Side-chain replacements in a nanobody directed at flagellar FliJ

A helical surface that mixes aromatic and aliphatic side chains with charged ones poses a double problem for a binder. The nonpolar groups must be covered closely enough to exclude water, while the neighbouring carboxylates and amines must either stay solvated or receive polar partners. This problem was examined for a nanobody (VHH) directed at such a site on the flagellar FliJ protein from Clonostachys. All structures were computer models, and all effects on binding were predicted from them rather than measured.

Target sequence: MDGINELVLRMKRIKDQQETLRSVRNGLRERRDQKYRQMEAAETAFTRVWRGQYTEAQRDSEEGREFKSAAVKSYMDVWEEIKKFDRQIAQLDEQISDEEAKQRDAQLALWDEHDQKRL

Starting nanobody sequence: QVQLVESGGGMVQPGGSLRLSCAASGFTLTFGAMHWVRRAPGKGPEWVSTIVLIFYLKYYADSVKGRFTISRDNAKNTLYLQMNSLKPEDTALYYCAKSYHPAVGDLRHYDYWGQGTQVTVSS

Predicted structure:
């Protein structure tokens, strides 16, 4: 009885941990996806001003160089944030895979306990 | 359906020049980045160059800086790599790649790849 009960409790803890890890990963994916949309909006806004409003003289001016430099920095900073999210997501994917292996092992152990009691 | 097709490879003597082309279809060369990556015999892939399309920002590996120039022709939807002062070390299969994001030097984020064009630099 205690061996079977212990395995059942362990399986519940593994399931609860998987749900937690997946919830955190999904939140990180959503935040990363928002950053992708931010990059796309920044591309559109830059193109509208740089190609649609600025003359060649304005692009060559101090104002134009400062505008482009700020746009580049903001855009590349968002990319660095996305890379951080991707690394965190990959770490969670590995942890979830580990928990899935524990779940398979615990299930096999529970079936083995039942089979031994039948014999 | 995104496709990338490289051309312009061949054999050339050291000190020579080649221009590689990458014809793109299924998207326009407006957003994201495009890249050149090479794979020498017996070696893993090596990043060569990137252009961040919206800003025309050009990046090069140290080994090719000053010799290679990345560029694009929007009218032909084509990416180029001008390779000058070629060395035997430049012998490789050259791929173009597309990413939806800058991904400078980070091959794991390249979303589409061509099949490659061979460049051989030998006497």
């Amino acid at each position: 009885m205690d061996g079977i009960n212990e395995l059942v409790l362990r399986m519940k803890r593994i399931k609860d941990q998987q749900e937690t890890l997946r919830s955190v990963r999904n939140g990180l994916r959503e935040r990363r996806d928002q950053k992708y949309r931010q990059m796309e909006a920044a591309e559109t806004a830059f193109t509208r001003v740089w190609r649609g409003q600025y003359t060649e003289a304005q692009r060559d001016s101090e104002e134009g160089r400062e505008f482009k430099s700020a746009a580049v920095k903001s855009y590349m900073d968002v990319w660095e944030e996305i890379k951080k999210f991707d690394r965190q997501i990959a770490q969670l994917d590995e942890q979830i895979s580990d928990e899935e292996a524990k779940q398979r092992d615990a299930q096999l152990a529970l079936w083995d306990e039942h089979d031994q009691k039948r014999l | 359906q995104v496709q990338l097709v490289e051309s312009g490879g061949g054999m050339v003597q050291p000190g020579g020049s080649l221009r590689l082309s990458c014809a793109a279809s299924g998207f326009t060369l407006t957003f994201g980045a495009m890249h050149w990556v090479r794979r020498a015999p017996g070696k893993g892939p090596e990043w060569v160059s990137t252009i961040v399309l919206i800003f025309y920002l050009k990046y090069y590996a140290d080994s090719v800086k000053g010799r290679f120039t990345i560029s694009r022709d929007n009218a032909k939807n084509t990416l180029y790599l001008q390779m000058n002062s070629l060395k035997p070390e430049d012998t490789a299969l050259y791929y173009c790649a597309k990413s939806y994001h800058p991904a400078v030097g980070d091959l794991r984020h390249y979303d589409y790849w061509g099949q490659g064009t061979q460049v051989t630099v030998s006497s």

Residues were numbered sequentially along each chain, not by an antibody convention. In the starting model, all three complementarity-determining regions (CDRs) reached the target. Phe31 of CDR1 lay against target Glu43. In CDR2, Ile54 met target Glu43 and Phe46, and Leu57 met target Val72. Between them, Phe55 rested among target Phe46, Ala71, Val72 and Tyr75 and made a backbone hydrogen bond to target Lys68. In CDR3, His101 contacted target Tyr36 and Trp79, Pro102 covered target Met39, Tyr75, Met76 and Trp79, and His109 also leaned on that tryptophan. Arg72 of the nanobody framework sat near the like charge of target Arg51.

Each variant was made from, and compared with, the best design up to that point, termed the incumbent. All replacements were in the nanobody.

(1) As a variant of the starting design, H109Y in CDR3 was predicted to be a much stronger binder. The histidine had contacted only target Trp79. The tyrosine kept that contact, extended to target Lys83 and Asp86, and formed a hydrogen bond with the aspartate. Nanobody Ala103 also came to rest against Trp79. The longer side chain probably suited this stretch of helix because its ring could cover nonpolar surface while its hydroxyl reached a carboxylate. H109Y was carried forward.

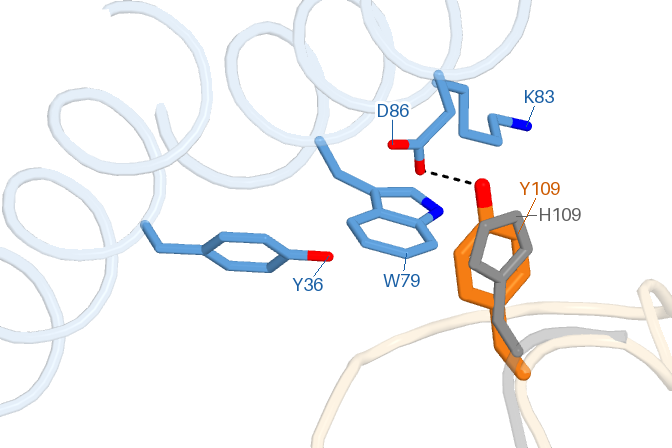
H109Y, with the old side chain in gray, the new one in orange, and target Tyr36, Trp79, Lys83 and Asp86 in blue. The close-ups each come from a single predicted structure, whose polar contacts are dashed; the text counts only contacts that most of the models share.

(2) L57F in CDR2 was predicted to be a major setback. Leu57 had lain against target Val72, but with phenylalanine the nanobody could not be placed reliably on the target, so no new contacts could be assigned. A rigid, larger ring may have been too bulky for a space that accommodated leucine, although both are hydrophobic. The incumbent was retained.

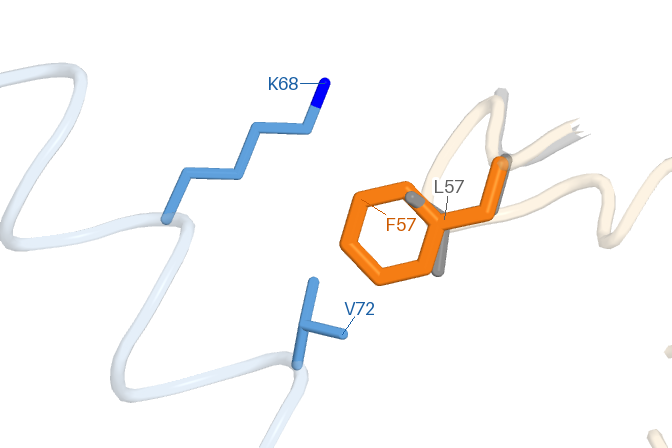
L57F superimposed on the earlier design's pose, beside target Lys68 and Val72.

(3) With Y109I in CDR3, predicted affinity worsened sharply. Tyr109 had spanned target Trp79, Lys83 and Asp86, whereas the isoleucine variant gave no trustworthy model of the complex. Isoleucine is shorter, branches near the backbone and has no hydroxyl, so it presumably could supply neither the aromatic face nor the hydrogen bond to Asp86. Tyrosine was kept.

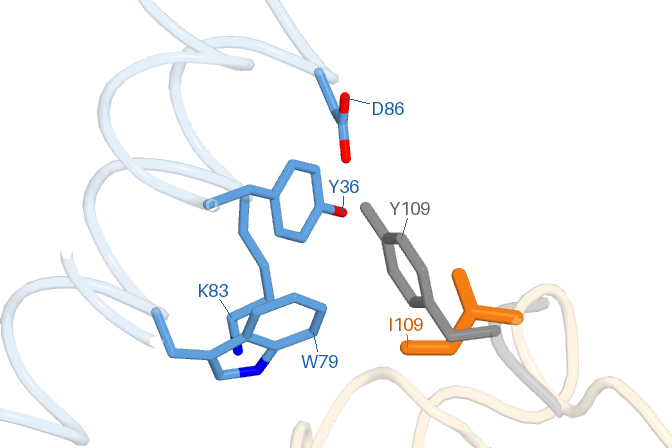
Y109I overlaid on the earlier design's pose, with target Tyr36, Trp79, Lys83 and Asp86.

(4) The variant combining F31H in CDR1 with H101G in CDR3 was modelled as a stronger binder than the incumbent. His31 preserved the phenylalanine's contact with target Glu43 and added a hydrogen bond to it, and nanobody Gly32 gained a backbone hydrogen bond to the same glutamate. Gly101 only grazed target Tyr36, Met39 and Trp79, where His101 had pressed against both aromatic rings, and nanobody Ile54 lost contact with target Phe46. Giving the carboxylate polar partners was a plausible source of the gain, but the glycine might also have eased the CDR3 backbone, and the effects were not separated. Both replacements were carried forward.

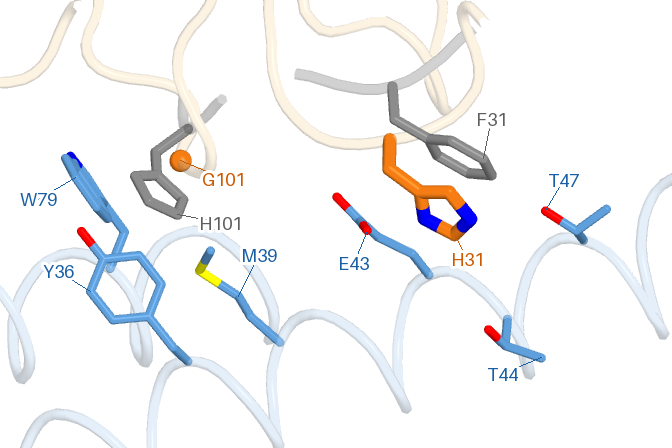
F31H and H101G, with target Tyr36, Met39, Glu43, Thr44, Thr47 and Trp79.

(5) I54S in CDR2 together with P102F in CDR3 was likely a wash, with little change in predicted binding. Ser54 stayed against target Glu43, as the isoleucine had. Phe102 retained the proline's contacts with target Tyr75, Met76 and Trp79 but not Met39, and nanobody His31 moved its hydrogen bond from target Glu43 to Thr44. The nonpolar patch thus appeared able to accept an aromatic ring, although a gain at one position could have masked a loss at the other. Neither replacement was adopted.

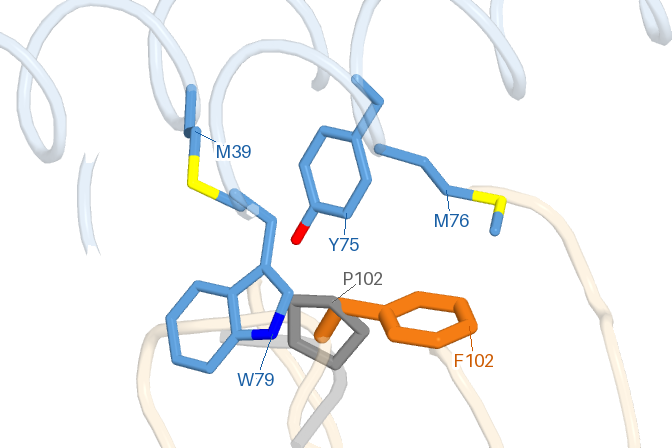
P102F among target Met39, Tyr75, Met76 and Trp79.

(6) With I54P and P102L at the same two positions, computed affinity fell steeply. In the incumbent, Ile54 met target Glu43 and Pro102 sat on the methionine and aromatic patch, but no dependable binding arrangement emerged for the variant. Proline restricts the backbone and lacks an amide hydrogen, so adding one to CDR2 while removing one from CDR3 could have reshaped either loop. The loss could not be assigned to one replacement, and the incumbent stood.

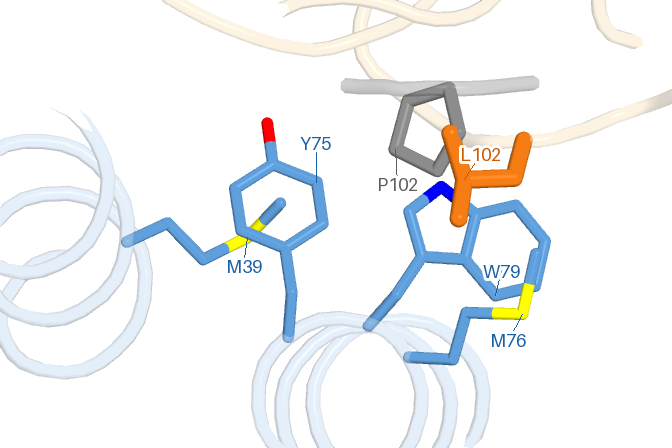
P102L with target Met39, Tyr75, Met76 and Trp79.

(7) The variant carrying F55W in CDR2 and Y100N in CDR3 was predicted to bind more weakly than the incumbent. Trp55 reproduced the phenylalanine's contacts with target Phe46, Ala71, Val72 and Tyr75, along with the backbone hydrogen bond to Lys68. Asn100 settled against target Tyr36, whereas Tyr100 had only brushed Tyr36, Met39 and Tyr75. Nanobody Pro102 lost contact with target Met39. These modest differences did not clearly explain the decline, which might have reflected either a poorer fit of the larger indole or the removal of the tyrosine ring. Both replacements were set aside.

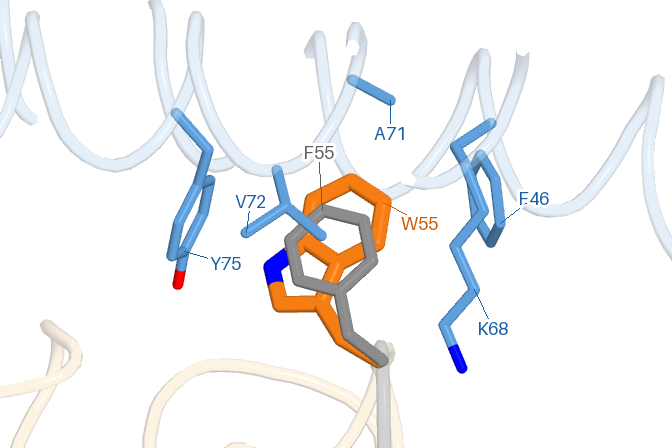
F55W with target Phe46, Lys68, Ala71, Val72 and Tyr75.

(8) I54A in CDR2 was predicted to be an improvement. Alanine still contacted target Glu43, as isoleucine had. Elsewhere, nanobody Val52 gained contact with target Tyr75, and nanobody His31 exchanged its hydrogen bond to target Glu43 for one to Thr44. Trimming hydrophobic bulk beside a carboxylate may have let CDR2 and the adjacent CDR1 seat more favourably. I54A was carried forward.

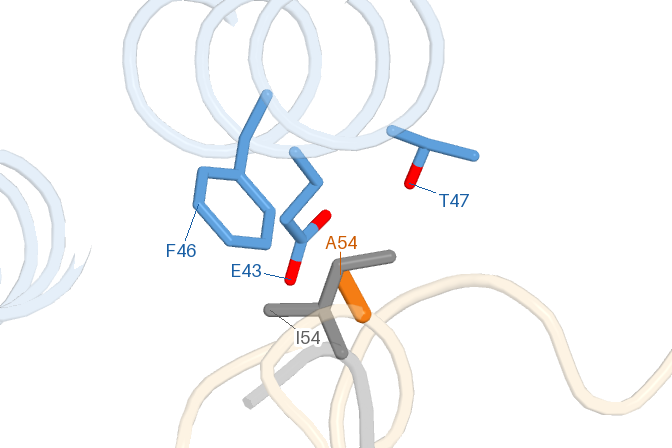
I54A near target Glu43, Phe46 and Thr47.

(9) With H31K in CDR1 and Y56D in CDR2, predicted affinity was maintained. Like the histidine, Lys31 lay against target Glu40 and Glu43 and hydrogen-bonded to Thr44, and it added a salt bridge to Glu40. Nanobody position 56 remained peripheral, trading a glancing contact with target Arg51 for one with Lys68. The new ion pair may have done little more than repay the cost of partly desolvating its charges. The incumbent was unchanged.

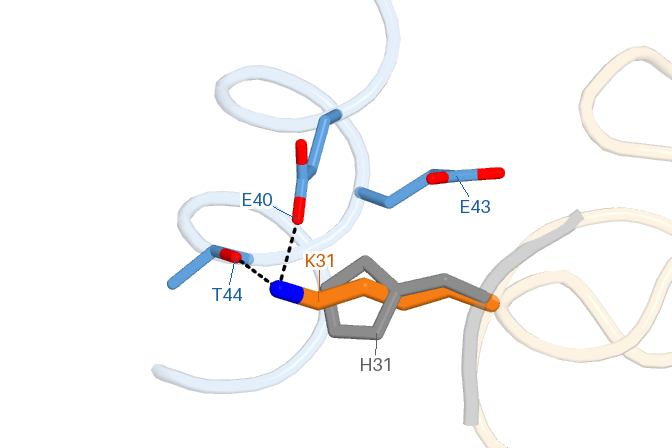
H31K with target Glu40, Glu43 and Thr44.

(10) As a variant of the incumbent, R108S in CDR3 was expected to be about as effective a binder. Neither arginine nor serine made a persistent contact with the target, which probably explained the tolerance of a large change in size and charge. Nanobody Pro102 lost contact with target Met39 at no evident cost, so that loss was unlikely to account by itself for variant 7. Arg108 was retained.

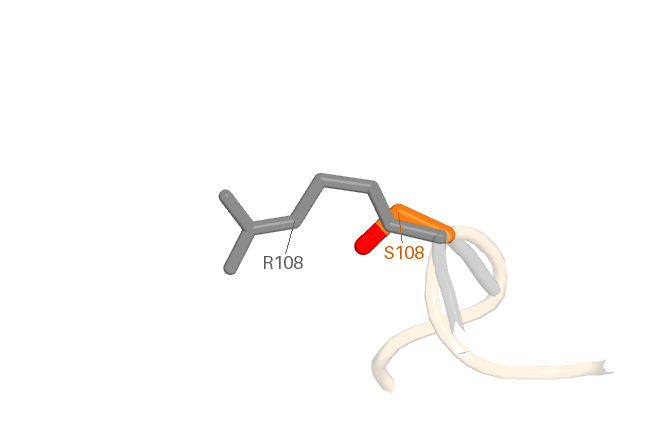
R108S, with no target residue close enough to be drawn.

(11) G101N in CDR3 was likely neutral for predicted binding. Where glycine had only skimmed the surface, asparagine lay against target Tyr36 and Trp79 and hydrogen-bonded to the tyrosine. However, nanobody Val52, Tyr100 and Tyr109 lost their respective contacts with target Tyr75, Tyr36 and Lys83. Filling this space seemed to redistribute contact without a net benefit, and glycine was kept.

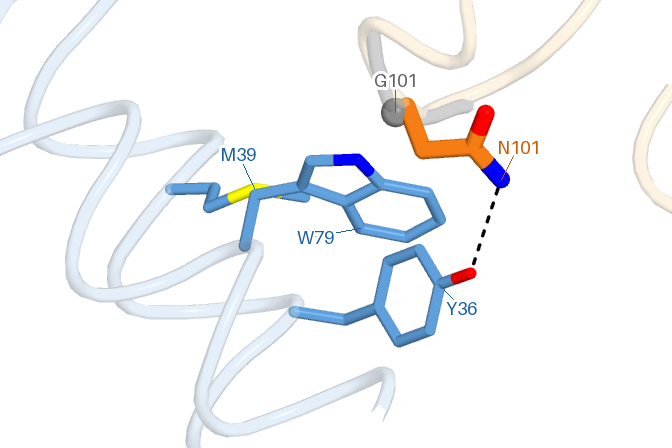
G101N beside target Tyr36, Met39 and Trp79.

(12) After Y56F in CDR2, modelled affinity was essentially unchanged. Phenylalanine rested against target Arg51, which tyrosine had scarcely reached, while nanobody Pro102 parted from target Met39. Together with variant 9, this suggested that the tyrosine hydroxyl contributed little at the edge of the interface. The replacement was not adopted.

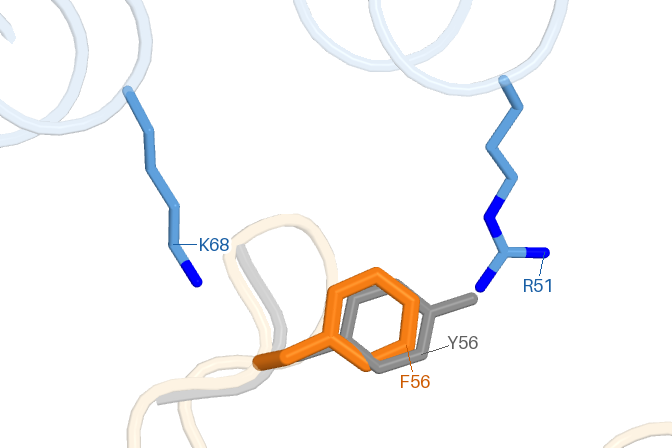
Y56F with target Arg51 and Lys68.

(13) The variant bearing H31K alone was predicted to bind about as well as the incumbent. Lysine again preserved the histidine's contacts with target Glu40 and Glu43 and its hydrogen bond to Thr44, while forming a salt bridge with Glu40. With Y56D absent, the result indicated that the salt bridge brought no net advantage, perhaps because desolvating and ordering a flexible lysine offset the attraction. His31 remained.

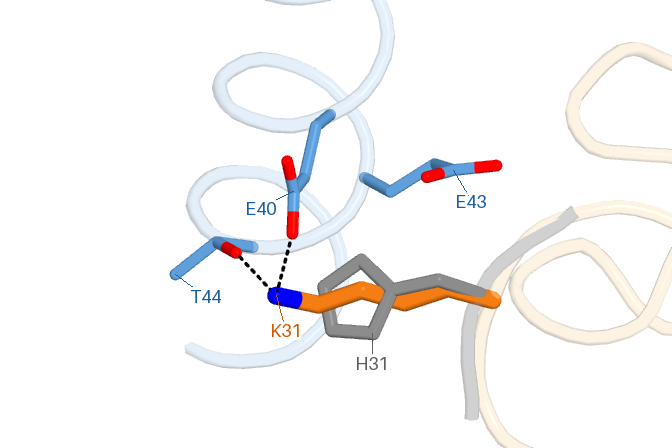
The single replacement H31K beside target Glu40, Glu43 and Thr44.

(14) A54R in CDR2 combined with P102M in CDR3 was computed to be a severe setback. Ala54 had adjoined target Glu43, and Pro102 had covered target Met39, Tyr75, Met76 and Trp79, but the variant's position on the target was too uncertain for contacts to be read. Arginine may have been too large despite its complementary charge, or methionine may have failed to hold the loop as proline did. The two possibilities were not distinguished, and neither replacement was kept.

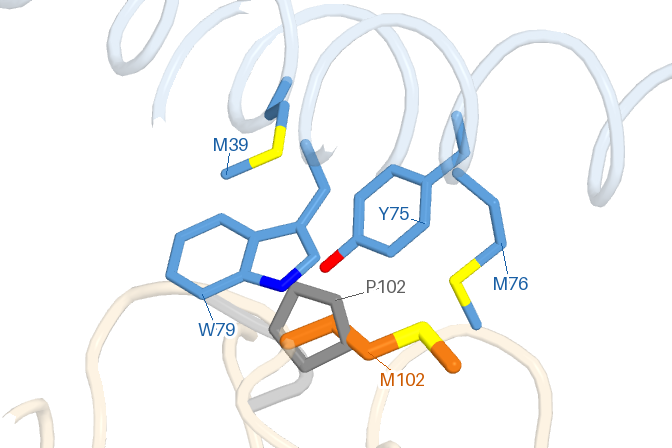
P102M in the variant superimposed on the earlier design's pose, with target Met39, Tyr75, Met76 and Trp79.

(15) With G101V in CDR3, expected affinity held steady. Valine made firm contact with target Tyr36, Met39 and Trp79, which glycine had only approached, but nanobody Tyr109 lost contact with target Lys83. As with asparagine, a local gain appeared to be balanced by a small adjustment elsewhere in the loop. The incumbent was retained.

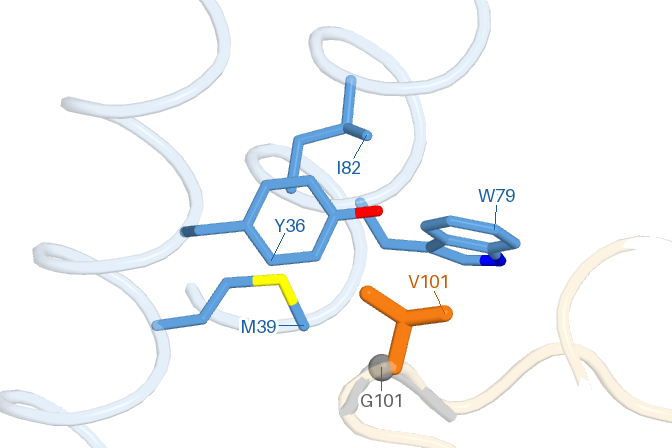
G101V with target Tyr36, Met39, Trp79 and Ile82.

(16) As a variant of the incumbent, V52I in CDR2 was modelled as a comparably effective binder. Valine had rested against target Tyr75, whereas isoleucine made only marginal contact with Tyr75 and Met76. The extra carbon produced no closer fit, and firm contact at this position was apparently dispensable. Val52 was kept.

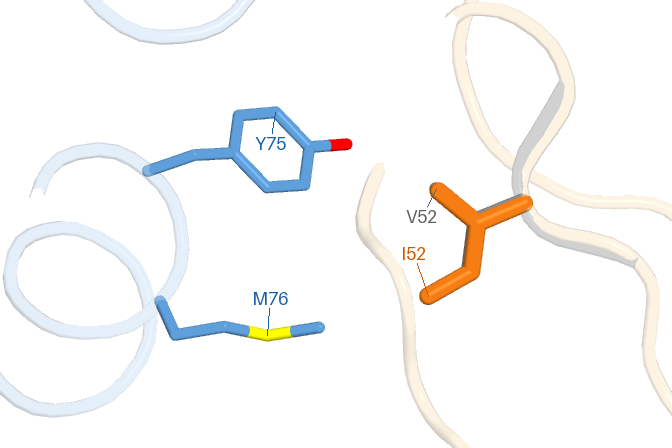
V52I near target Tyr75 and Met76.

(17) G32R in CDR1 was predicted to be a setback. The glycine's backbone hydrogen bond to target Glu43 gave way to a salt bridge between the arginine and the same residue. Meanwhile, nanobody His31 lost its contacts with target Glu40 and Glu43 and its hydrogen bond to Thr44. Accommodating the long side chain probably displaced its neighbour, at a cost that the ion pair did not recover. Gly32 was retained.

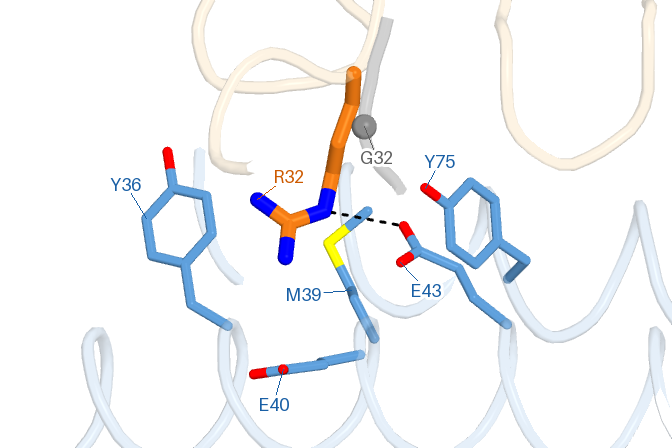
G32R with target Tyr36, Met39, Glu40, Glu43 and Tyr75.

The best design overall was variant 8, which carried F31H, I54A, H101G and H109Y. It was predicted to bind far better than the starting nanobody, and its interface was modelled with confidence.

Final nanobody sequence: QVQLVESGGGMVQPGGSLRLSCAASGFTLTHGAMHWVRRAPGKGPEWVSTIVLAFYLKYYADSVKGRFTISRDNAKNTLYLQMNSLKPEDTALYYCAKSYGPAVGDLRYYDYWGQGTQVTVSS

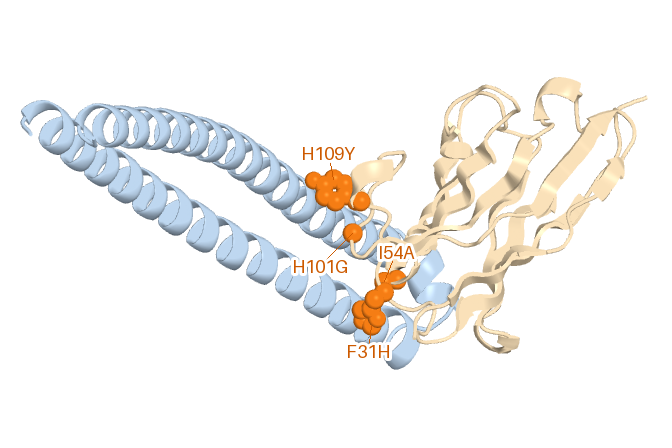
The whole final complex, with the target in pale blue, the nanobody in pale orange and the side chains that differ from the start as orange spheres.

Taken together, the predictions favoured a binder that covered the target's nonpolar surface and offered hydrogen bonds to the acidic regions on either side. The clearest preference was for tyrosine at nanobody position 109, reaching from target Trp79 to Asp86. Nanobody Phe55 and Leu57 covered the region around target Val72, while nanobody Pro102 and Ala103 covered that around target Trp79. Near target Glu43, the favoured nanobody residues were a hydrogen-bonding histidine or lysine at 31, glycine at 32 and a small alanine at 54. Positions 52, 56, 101 and 108 tolerated the single replacements tried, without benefit.

The predictions argued against isoleucine at nanobody position 109, phenylalanine at 57 and arginine at 32. They also disfavoured the pairs I54P with P102L, A54R with P102M, and F55W with Y100N, although responsibility within each pair remained unresolved. Added salt bridges to the target's glutamates gave no predicted advantage, and the models generally favoured side chains that fitted their own site without dislodging their neighbours.